Q: The target is a PaaI family thioesterase from a Dehalococcoidales bacterium: MPTSKENKEQQISLLTDKIKTEPITSFLQSEILEISEGYSRVSLVMRPEFQNFHGIVFGGIIMSLADQAFGSASNSMAYPSVASNLNVYFIASAKVGDTLTAEGRVIKSGRKAGFTEVTVVNQDNKLVARATGVTIPTKQGE

The starting binder is an antibody Fv: VH: EVQLVESGGGVVQPGRSLRLSCAASGFTFSRNAMHWVRQAPGRGLEWVAVILFSESDKHYVDSVKGRFTISRDNSKNTLYLQMNSLRAEDTAVYFCASPKGGGVNRLQYWGQGTLVTVSS VL: DIQMTQSPSSLSASVGDRVTITCRASQSIGSRLNWYQQKPGKAPNLLIFANTILASGVPSRFSGSGSGTEFTLTISSLQPEDFAAYYCLQHSKTPFTFGQGTRLEIK

Computed backbone of the complex, before any changes:
């Protein structure tokens, strides 16, 4: 029989496969680098179509990347969970050709709510954005 | 400045083993995926393996599965390729490669390569 | 596995010529395509990543285009230093696969 740790690893493996095949992952072309218990790491190359009218990367794309890391990390602790809020601070701009990497870390996972933070850096490890958010665990079939 | 230096190549008989090393400097090794790519003499490039950020997250080309093991030692900034049950078709120059920054697939940095010759 | 079919396998051209090299993927890979240049006895150099984005220091005469399953590298006006081998790489799905290469030679 698998151990409790082996059961969690199997659950995270199934979650990872679901996230890698989500339509939003295909649309963004993001890379799911790691999902582990309470942690995620996702990267995205800033393509020309991600520019805003100033020629810099649209903030919504950075938010979408942060949201992928947020959802991946939180669901690794309490599946399924839905987002209640995600607050994003834009620290530095991103340019076409940047590779942004978002890391999600669960701060707390409770019965009624989960708390997760996200850090987004570029290929030079420069901070681009930070986010914090809350998820609500849901119980299937209730 | 980023440097990748491969070592451990040589001439070996079929069925034997060889361990390649890649010494890395000039970037945060532990935050980068590391790859092996090979090129047989006079031939094209073939991707061989990647190791991501945990030692358990590894992928290989089918022809080396079960025979080659990619690994890393983040405390020594060193990538390894353990090559067992070597075959003549494994003869190639072996390059290690790393993406720029924290990404996984933009192979920007390359070593000069180390030659592995498998012949009887 | 995703197969990358690169054409032509070799090409002779003169300085100043416009050159195109194509790669066809056996299934859609989005923009997850890189182009590499390799000179004899040297490691490959990244030219283009994410299909269309020039790597740092790469001259603007190089460009990438296409989408999904068909991709083209264009050199708009060939220079003496451009005579080399060229490879595409898909990184949509492991195992990552290179095209078989294109040798660009002086005419």
């Amino acid at each position: 029989m698998p151990t409790s740790k082996e059961n969690k690893e199997q659950q995270i493996s199934l979650l990872t496969d679901k996230i890698k095949t989500e339509p939003i992952t295909s649309f963004l072309q993001s890379e799911i680098l790691e999902i582990s218990e309470g942690y995620s790491r996702v990267s995205l190359v800033m393509r020309p179509e991600f520019q805003n009218f100033h020629g810099i990367v649209f903030g919504g794309i950075i938010m979408s990347l942060a949201d992928q890391a947020f959802g991946s990390a939180s669901n690794s602790m309490a599946y399924p969970s839905v987002a209640s809020n995600l607050n994003v601070y834009f620290i530095a701009s991103a340019k076409v050709g940047d590779t942004l990497t978002a890391e999600g870390r669960v701060i707390k996972s409770g019965r009624k709510a989960g708390f997760t933070e996200v850090t987004v850096v570029n290929q030079d490890n420069k901070l681009v954005a930070r986010a914090t958010g809350v998820t609500i665990p849901t119980k299937q079939g209730e | 400045e980023v440097q990748l230096v491969e070592s451990g190549g040589g001439v070996v008989q079929p069925g034997r083993s060889l361990r390649l090393s890649c010494a890395a400097s000039g970037f945060t090794f532990s935050r980068n995926a590391m790859h092996w790519v090979r090129q047989a003499p006079g031939r094209g490039l073939e991707w061989v393996a990647v190791i991501l950020f945990s030692e358990s997250d590894k992928h290989y080309v089918d022809s080396v599965k079960g025979r080659f093991t990619i690994s890393r030692d983040n405390s020594k900034n060193t990538l390894y390729l353990q090559m067992n049950s070597l075959r003549a078709e494994d003869t190639a120059v072996y390059f290690c490669a790393s993406p720029k920054g924290g990404g996984v697939n933009r192979l920007q940095y390359w070593g000069q390569g180390t030659l592995v010759t498998v012949s009887s | 596995d995703i197969q990358m079919t690169q054409s032509p396998s070799s090409l002779s051209a003169s300085v100043g010529d416009r050159v195109t090299i194509t790669c066809r993927a056996s299934q859609s890979i989005g923009s997850r395509l890189n182009w590499y240049q390799q000179k004899p006895g040297k490691a490959p150099n990244l030219l283009i990543f994410a299909n269309t984005i020039l790597a740092s220091g790469v001259p603007s005469r190089f460009s990438g285009s296409g989408s999904g399953t068909e991709f083209t590298l264009t050199i708009s006006s060939l220079q003496p230093e451009d005579f080399a081998a060229y490879y595409c790489l898909q990184h949509s799905k492991t195992p990552f696969t290179f095209g078989q290469g294109t040798r660009l030679e002086i005419k």

Where do they meet?

A: Mainly on the target's strands, around Glu31, Leu33, Arg41, Val45 and Gly97, and on loop residues such as Gln29. Binder residues carry H: or L: for heavy or light chain and are numbered sequentially along each; target residues have no prefix. All structures and effects on binding here are computed, not measured. Each mutant is compared with the incumbent, the best design so far.

Q: What comes of L:Gly30 to Leu with L:Arg32 to Tyr?

A: The glycine only grazes Gln29. The arginine, in CDR-L1, lies against Gln29, hydrogen-bonds to the backbone of Gln29 and Ser30, and forms a salt bridge with Glu31. Computed binding drops sharply, and no reliable pose emerges. Losing that charged hydrogen-bond donor is a plausible cause, though the leucine may contribute.

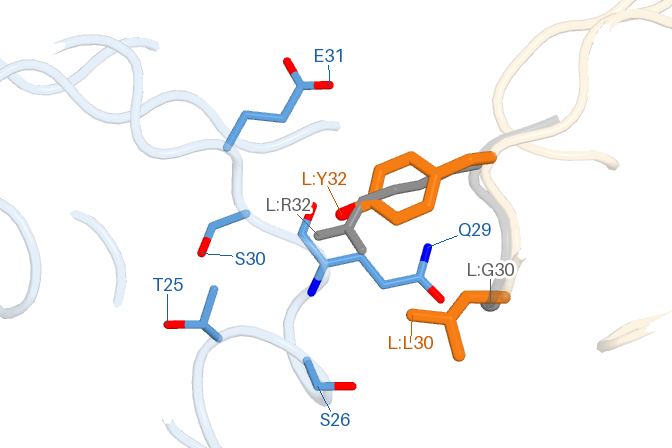
L:Arg32 to Tyr and L:Gly30 to Leu near Gln29, Ser30 and Glu31, with old side chains gray, new ones orange and target residues blue. Here and below, any dashes link polar atoms that lie close in one sampled model; the discussion ignores those that don't recur across predictions.

Q: And L:Arg32 to Leu, with H:Leu52 to Ile and H:Gly101 to Ser?

A: The two heavy-chain residues just brush Leu33 and Gln123, respectively. The calculation strongly disfavors this mutant and cannot place it with confidence. Leucine can make none of the arginine's polar contacts, which may be why.

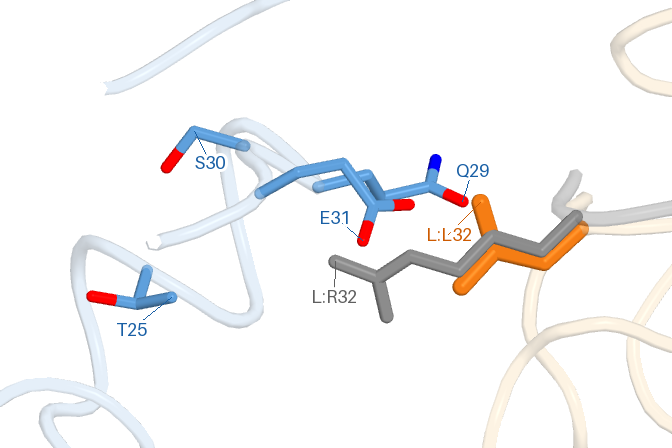
L:Arg32 to Leu, overlaid on the incumbent's pose, near Gln29, Ser30 and Glu31.

Q: What about H:Phe53 to Ile and L:Ile29 to Phe?

A: The CDR-H2 phenylalanine rests on Leu33 and Arg41, while L:Ile29 hardly reaches Gln29. Computed binding falls steeply, leaving the pose uncertain. Branched isoleucine may fit that surface poorly, or the new ring may distort CDR-L1.

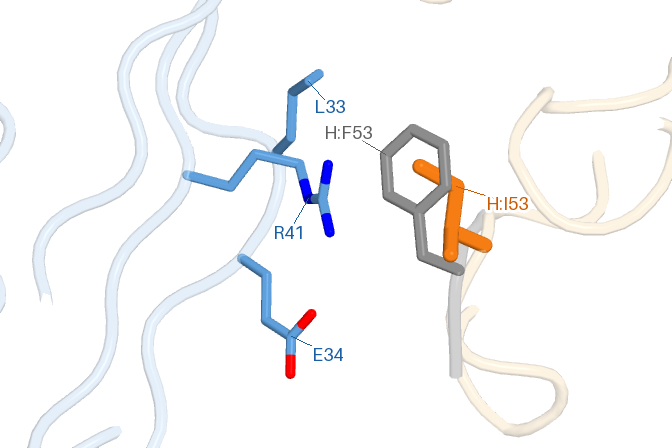
H:Phe53 to Ile near Leu33, Glu34 and Arg41.

Q: How does H:Arg31 to His fare with L:Ile53 to Tyr?

A: H:Arg31, in CDR-H1, forms a salt bridge with Glu103 and a backbone hydrogen bond to Arg41, despite their like charges. L:Ile53, in CDR-L2, sits against Pro48, Val96 and Gly97. The pair is heavily disfavored by the calculation, with no dependable pose. Shorter, mostly neutral histidine probably gives up the salt bridge, and tyrosine may crowd the isoleucine's patch.

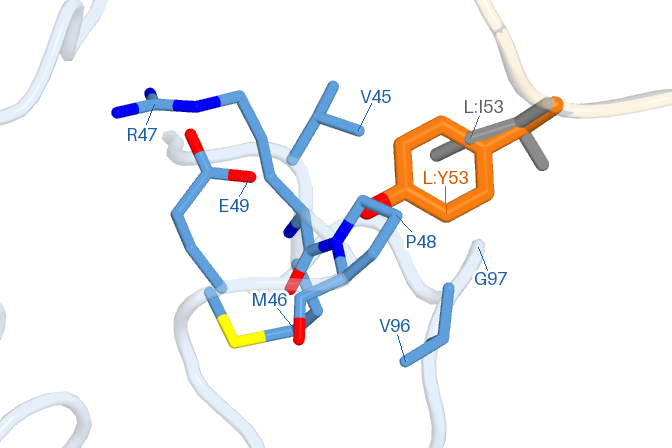
L:Ile53 to Tyr, overlaid on the incumbent's pose, near Pro48, Val96 and Gly97.

Q: Suppose H:Arg31 goes to Thr, L:Thr52 to Val and L:Ile53 to Asn?

A: Besides those same contacts, this involves L:Thr52, which skims Pro48. Computed binding goes far down, and the pose is unresolved. The mutant removes both a charge partner for Glu103 and a nonpolar contact, and either could matter.

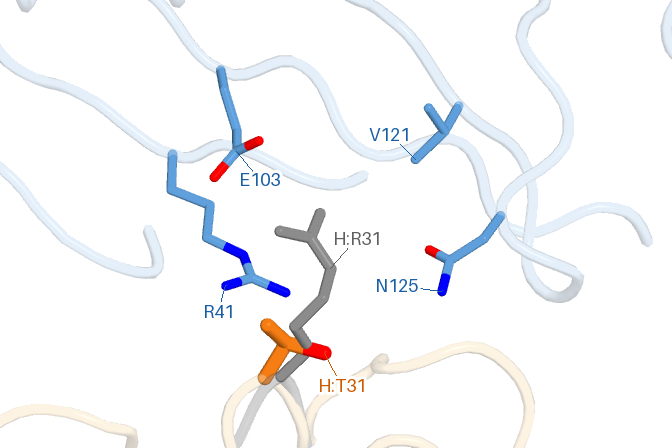
H:Arg31 to Thr, overlaid on the incumbent's pose, near Arg41 and Glu103.

Q: What do L:Asn51 to Ala and L:Thr52 to Ser do?

A: The asparagine has no lasting target contact, and the threonine has only its light touch on Pro48. Computed binding is essentially unchanged, so the incumbent stays. Alanine likewise contacts nothing and serine still skims Pro48, suggesting that these side chains contribute little.

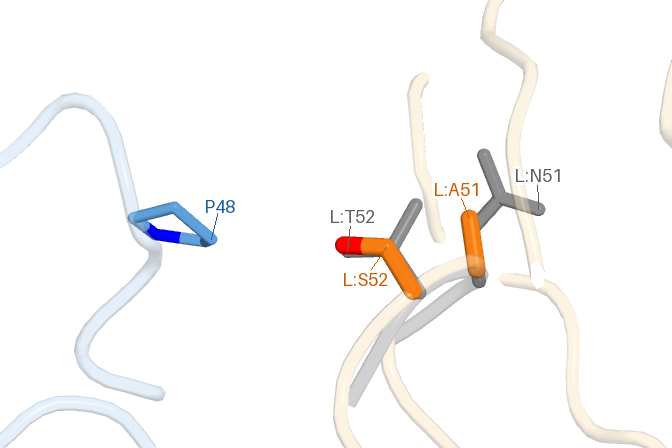
L:Thr52 to Ser and L:Asn51 to Ala near Pro48.

Q: And H:Phe53 to Tyr with L:Ser31 to Leu?

A: The phenylalanine covers Leu33 and Arg41; the serine hydrogen-bonds to Gln29 through both backbone and side chain. The calculation disfavors this by a wide margin and finds no convincing pose. Leucine lacks the serine's hydroxyl, while the hydroxyl added at H:53 may be hard to accommodate.

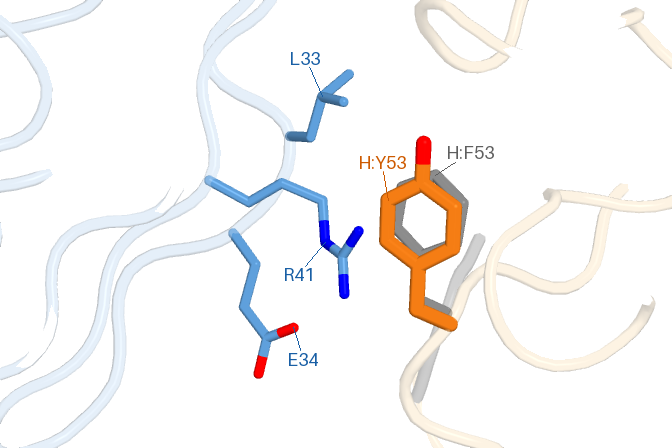
H:Phe53 to Tyr near Leu33, Glu34 and Arg41.

Q: What happens with H:Val104 to Ile, L:Ser31 to Tyr and L:Phe49 to Tyr?

A: The CDR-H3 valine contacts Leu33, the serine bonds to Gln29, and the framework phenylalanine lies on Val45 and Gly97. Computed binding goes up, and this mutant becomes the incumbent. H:Ile104 still contacts Leu33. L:Tyr31 keeps the backbone bond and spreads over Gln29 and Arg47. L:Tyr49 retains its packing and adds a hydrogen bond to the Gly97 backbone. Extending existing contacts probably helps, though no substitution can be credited alone.

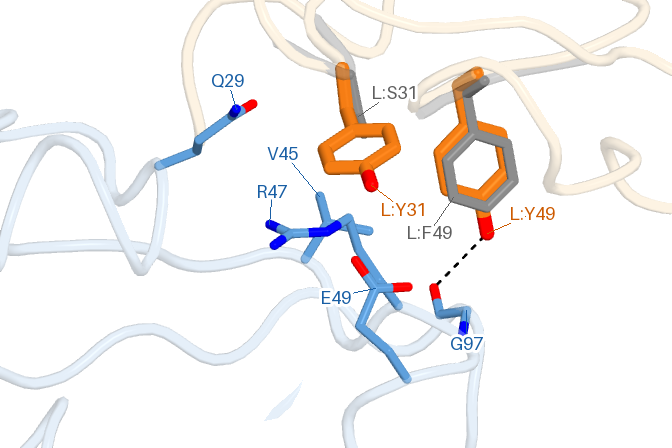
L:Ser31 to Tyr and L:Phe49 to Tyr near Gln29, Val45, Arg47 and Gly97.

Q: From there, what of H:Gly101 to Asn, H:Ile104 to Leu and L:Tyr31 to Phe?

A: The glycine lightly touches Thr99, Thr101 and Gln123, the isoleucine meets Leu33, and the tyrosine holds Gln29 and Arg47. A large fall in computed binding follows, without a trustworthy pose. L:31 may need a hydroxyl, which serine and tyrosine share, or CDR-H3 may resist reshaping.

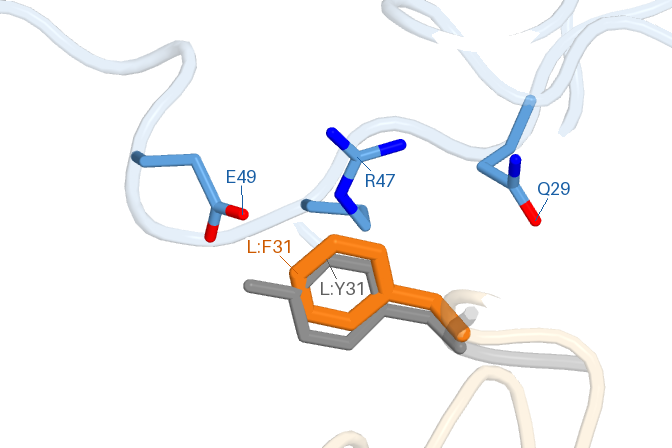
L:Tyr31 to Phe near Gln29, Arg47 and Glu49.

Q: How about H:Gly103 to Tyr and L:His91 to Arg?

A: The glycine makes glancing contact with Leu33, as the CDR-L3 histidine does with Glu31. The mutant is strongly disfavored by the calculation, its placement unclear. Both substitutions add bulk where there may be no room.

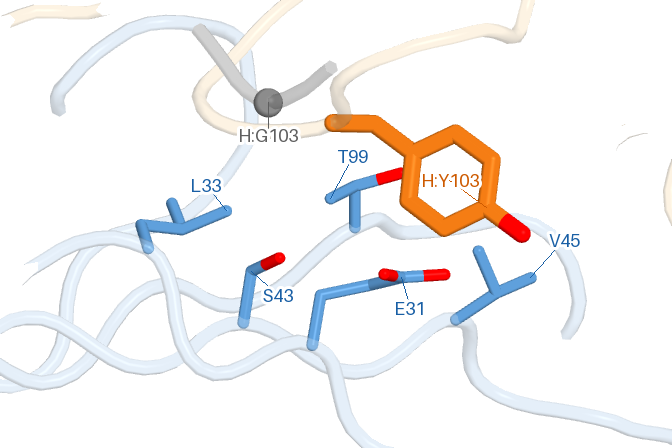
H:Gly103 to Tyr near Glu31, Leu33 and Ser43.

Q: And H:Asn105 to Arg with L:Arg32 to Met?

A: The asparagine only grazes Glu31, the salt-bridge partner of L:Arg32. Computed binding goes down. H:Arg105 takes over the bridge and packs against Glu31, but methionine keeps only the packing on Gln29, and H:Phe53 loses contact with Arg41. Apparently a relocated bridge cannot offset these losses, which include the hydrogen bonds to the target's backbone.

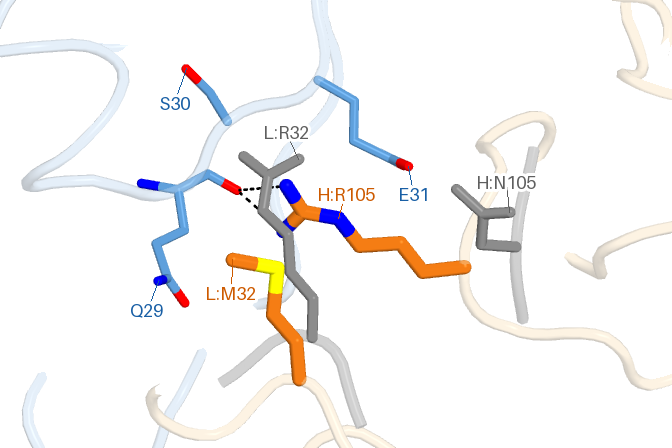
L:Arg32 to Met and H:Asn105 to Arg near Gln29, Ser30 and Glu31.

Q: What follows from H:Arg31 to Trp and L:Tyr49 to Thr?

A: The arginine pairs with Glu103, and the tyrosine covers Val45 and bonds to Gly97. Computed binding declines drastically, and no pose is well supported. Tryptophan has no charge to offer, and threonine is probably too short to replace the ring.

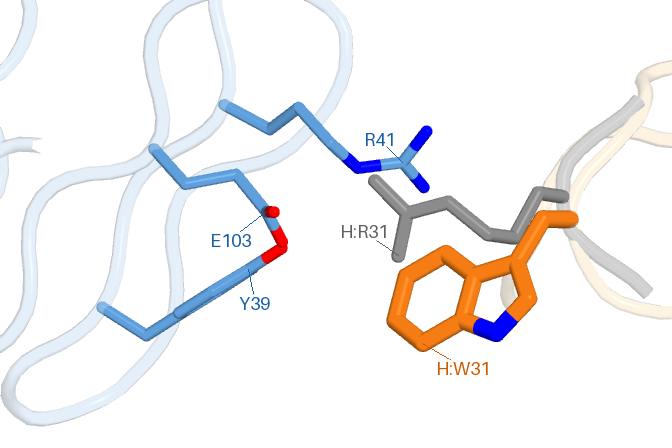
H:Arg31 to Trp, overlaid on the incumbent's pose, near Tyr39, Arg41 and Glu103.

Q: What about H:Asn105 to Ala with L:Arg32 to Lys?

A: These again alter the faint contact with Glu31 and the arginine's network across Gln29, Ser30 and Glu31. The calculation favors the mutant, and both substitutions carry forward. Alanine makes no stable contact. Lysine stays against Gln29 and bonds to the Ser30 backbone but forms no salt bridge, while L:His91 gains a hydrogen bond to Glu31. The bridge thus looks dispensable, and the smaller side chains may let the histidine settle against Glu31.

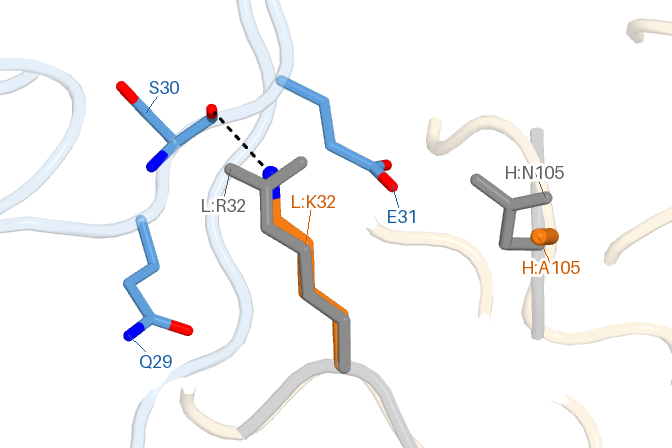
L:Arg32 to Lys and H:Asn105 to Ala near Gln29, Ser30 and Glu31.

Q: And H:Phe53 to Met with H:Asp57 to Thr?

A: The phenylalanine now spans Leu33, Glu34 and Arg41; the aspartate scarcely meets Leu33. Computed binding rises, making this the incumbent. Methionine contacts only Arg41, and threonine makes no steady contact. However, H:Leu52 now packs against Leu33 and H:Ser54 against Glu34, and H:Arg31 trades its backbone bond to Arg41 for a hydrogen bond to Asn125. Flexible methionine may let the loop sit closer, and removing a negative charge near an acidic surface could also help.

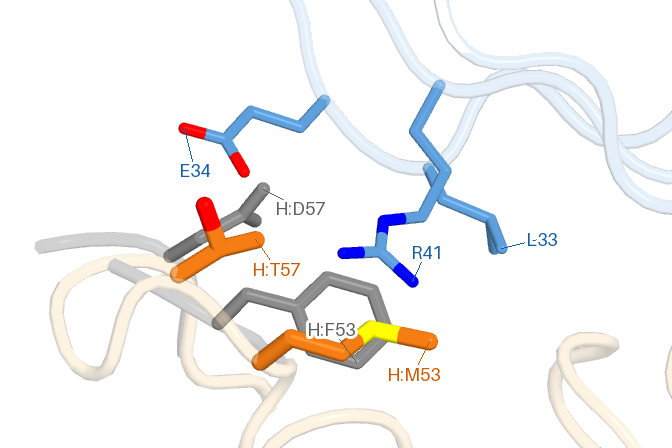
H:Phe53 to Met and H:Asp57 to Thr near Leu33, Glu34 and Arg41.

Q: What do H:Ser54 to Asn and L:His91 to Tyr bring?

A: The serine rests against Glu34, and the histidine bonds to Glu31. Computed binding holds about level, and the incumbent remains. Asparagine keeps the Glu34 contact, the new tyrosine merely brushes Glu31, and L:Tyr31 loses a hydrogen bond it has in the incumbent, to Glu49. The contacts do not explain why these losses cost so little.

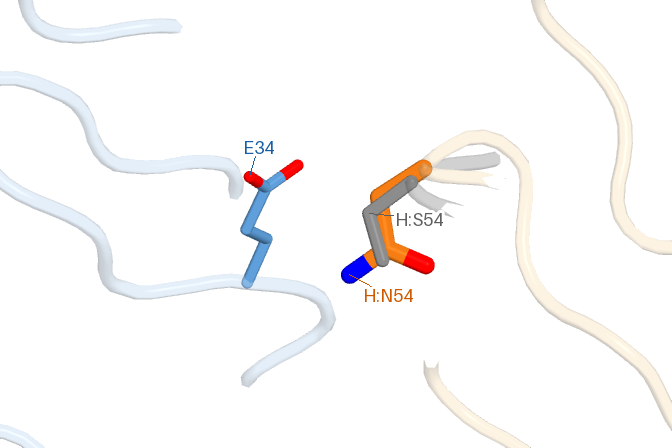
H:Ser54 to Asn near Glu34.

Q: Which design comes out best?

A: The one carrying H:Met53, H:Thr57, H:Ile104, H:Ala105, L:Tyr31, L:Lys32 and L:Tyr49: VH: EVQLVESGGGVVQPGRSLRLSCAASGFTFSRNAMHWVRQAPGRGLEWVAVILMSESTKHYVDSVKGRFTISRDNSKNTLYLQMNSLRAEDTAVYFCASPKGGGIARLQYWGQGTLVTVSS VL: DIQMTQSPSSLSASVGDRVTITCRASQSIGYKLNWYQQKPGKAPNLLIYANTILASGVPSRFSGSGSGTEFTLTISSLQPEDFAAYYCLQHSKTPFTFGQGTRLEIK

Its computed binding is far above that of the start, and its interface is confidently predicted.

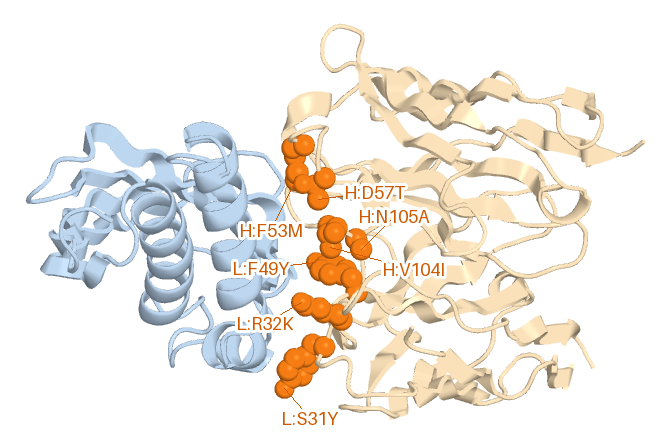
The final complex, with the target pale blue, the binder pale orange and side chains that differ from the start as orange spheres.

Q: What does this target want from a binder?

A: The predictions favor tyrosine at L:31, reaching Gln29, Arg47 and Glu49, and at L:49, covering Val45 and bonding to Gly97. Beside Gln29, they favor a long, positive side chain at L:32, with lysine in the best design. That design also has methionine at H:53 against Arg41, and isoleucine at H:104, whose contacts now lie with Glu31. It retains H:Arg31 for Glu103, L:Ile53 against Gly97, and the untested H:Arg106, which bonds to Gly97 and Thr99.

They disfavor mutants with uncharged residues at L:32 or H:31, leucine or phenylalanine at L:31, isoleucine or tyrosine at H:53, tyrosine or asparagine at L:53, threonine at L:49, or side chains added at H:Gly101 or H:Gly103. Since every substitution comes with others, these preferences are inferences from combinations.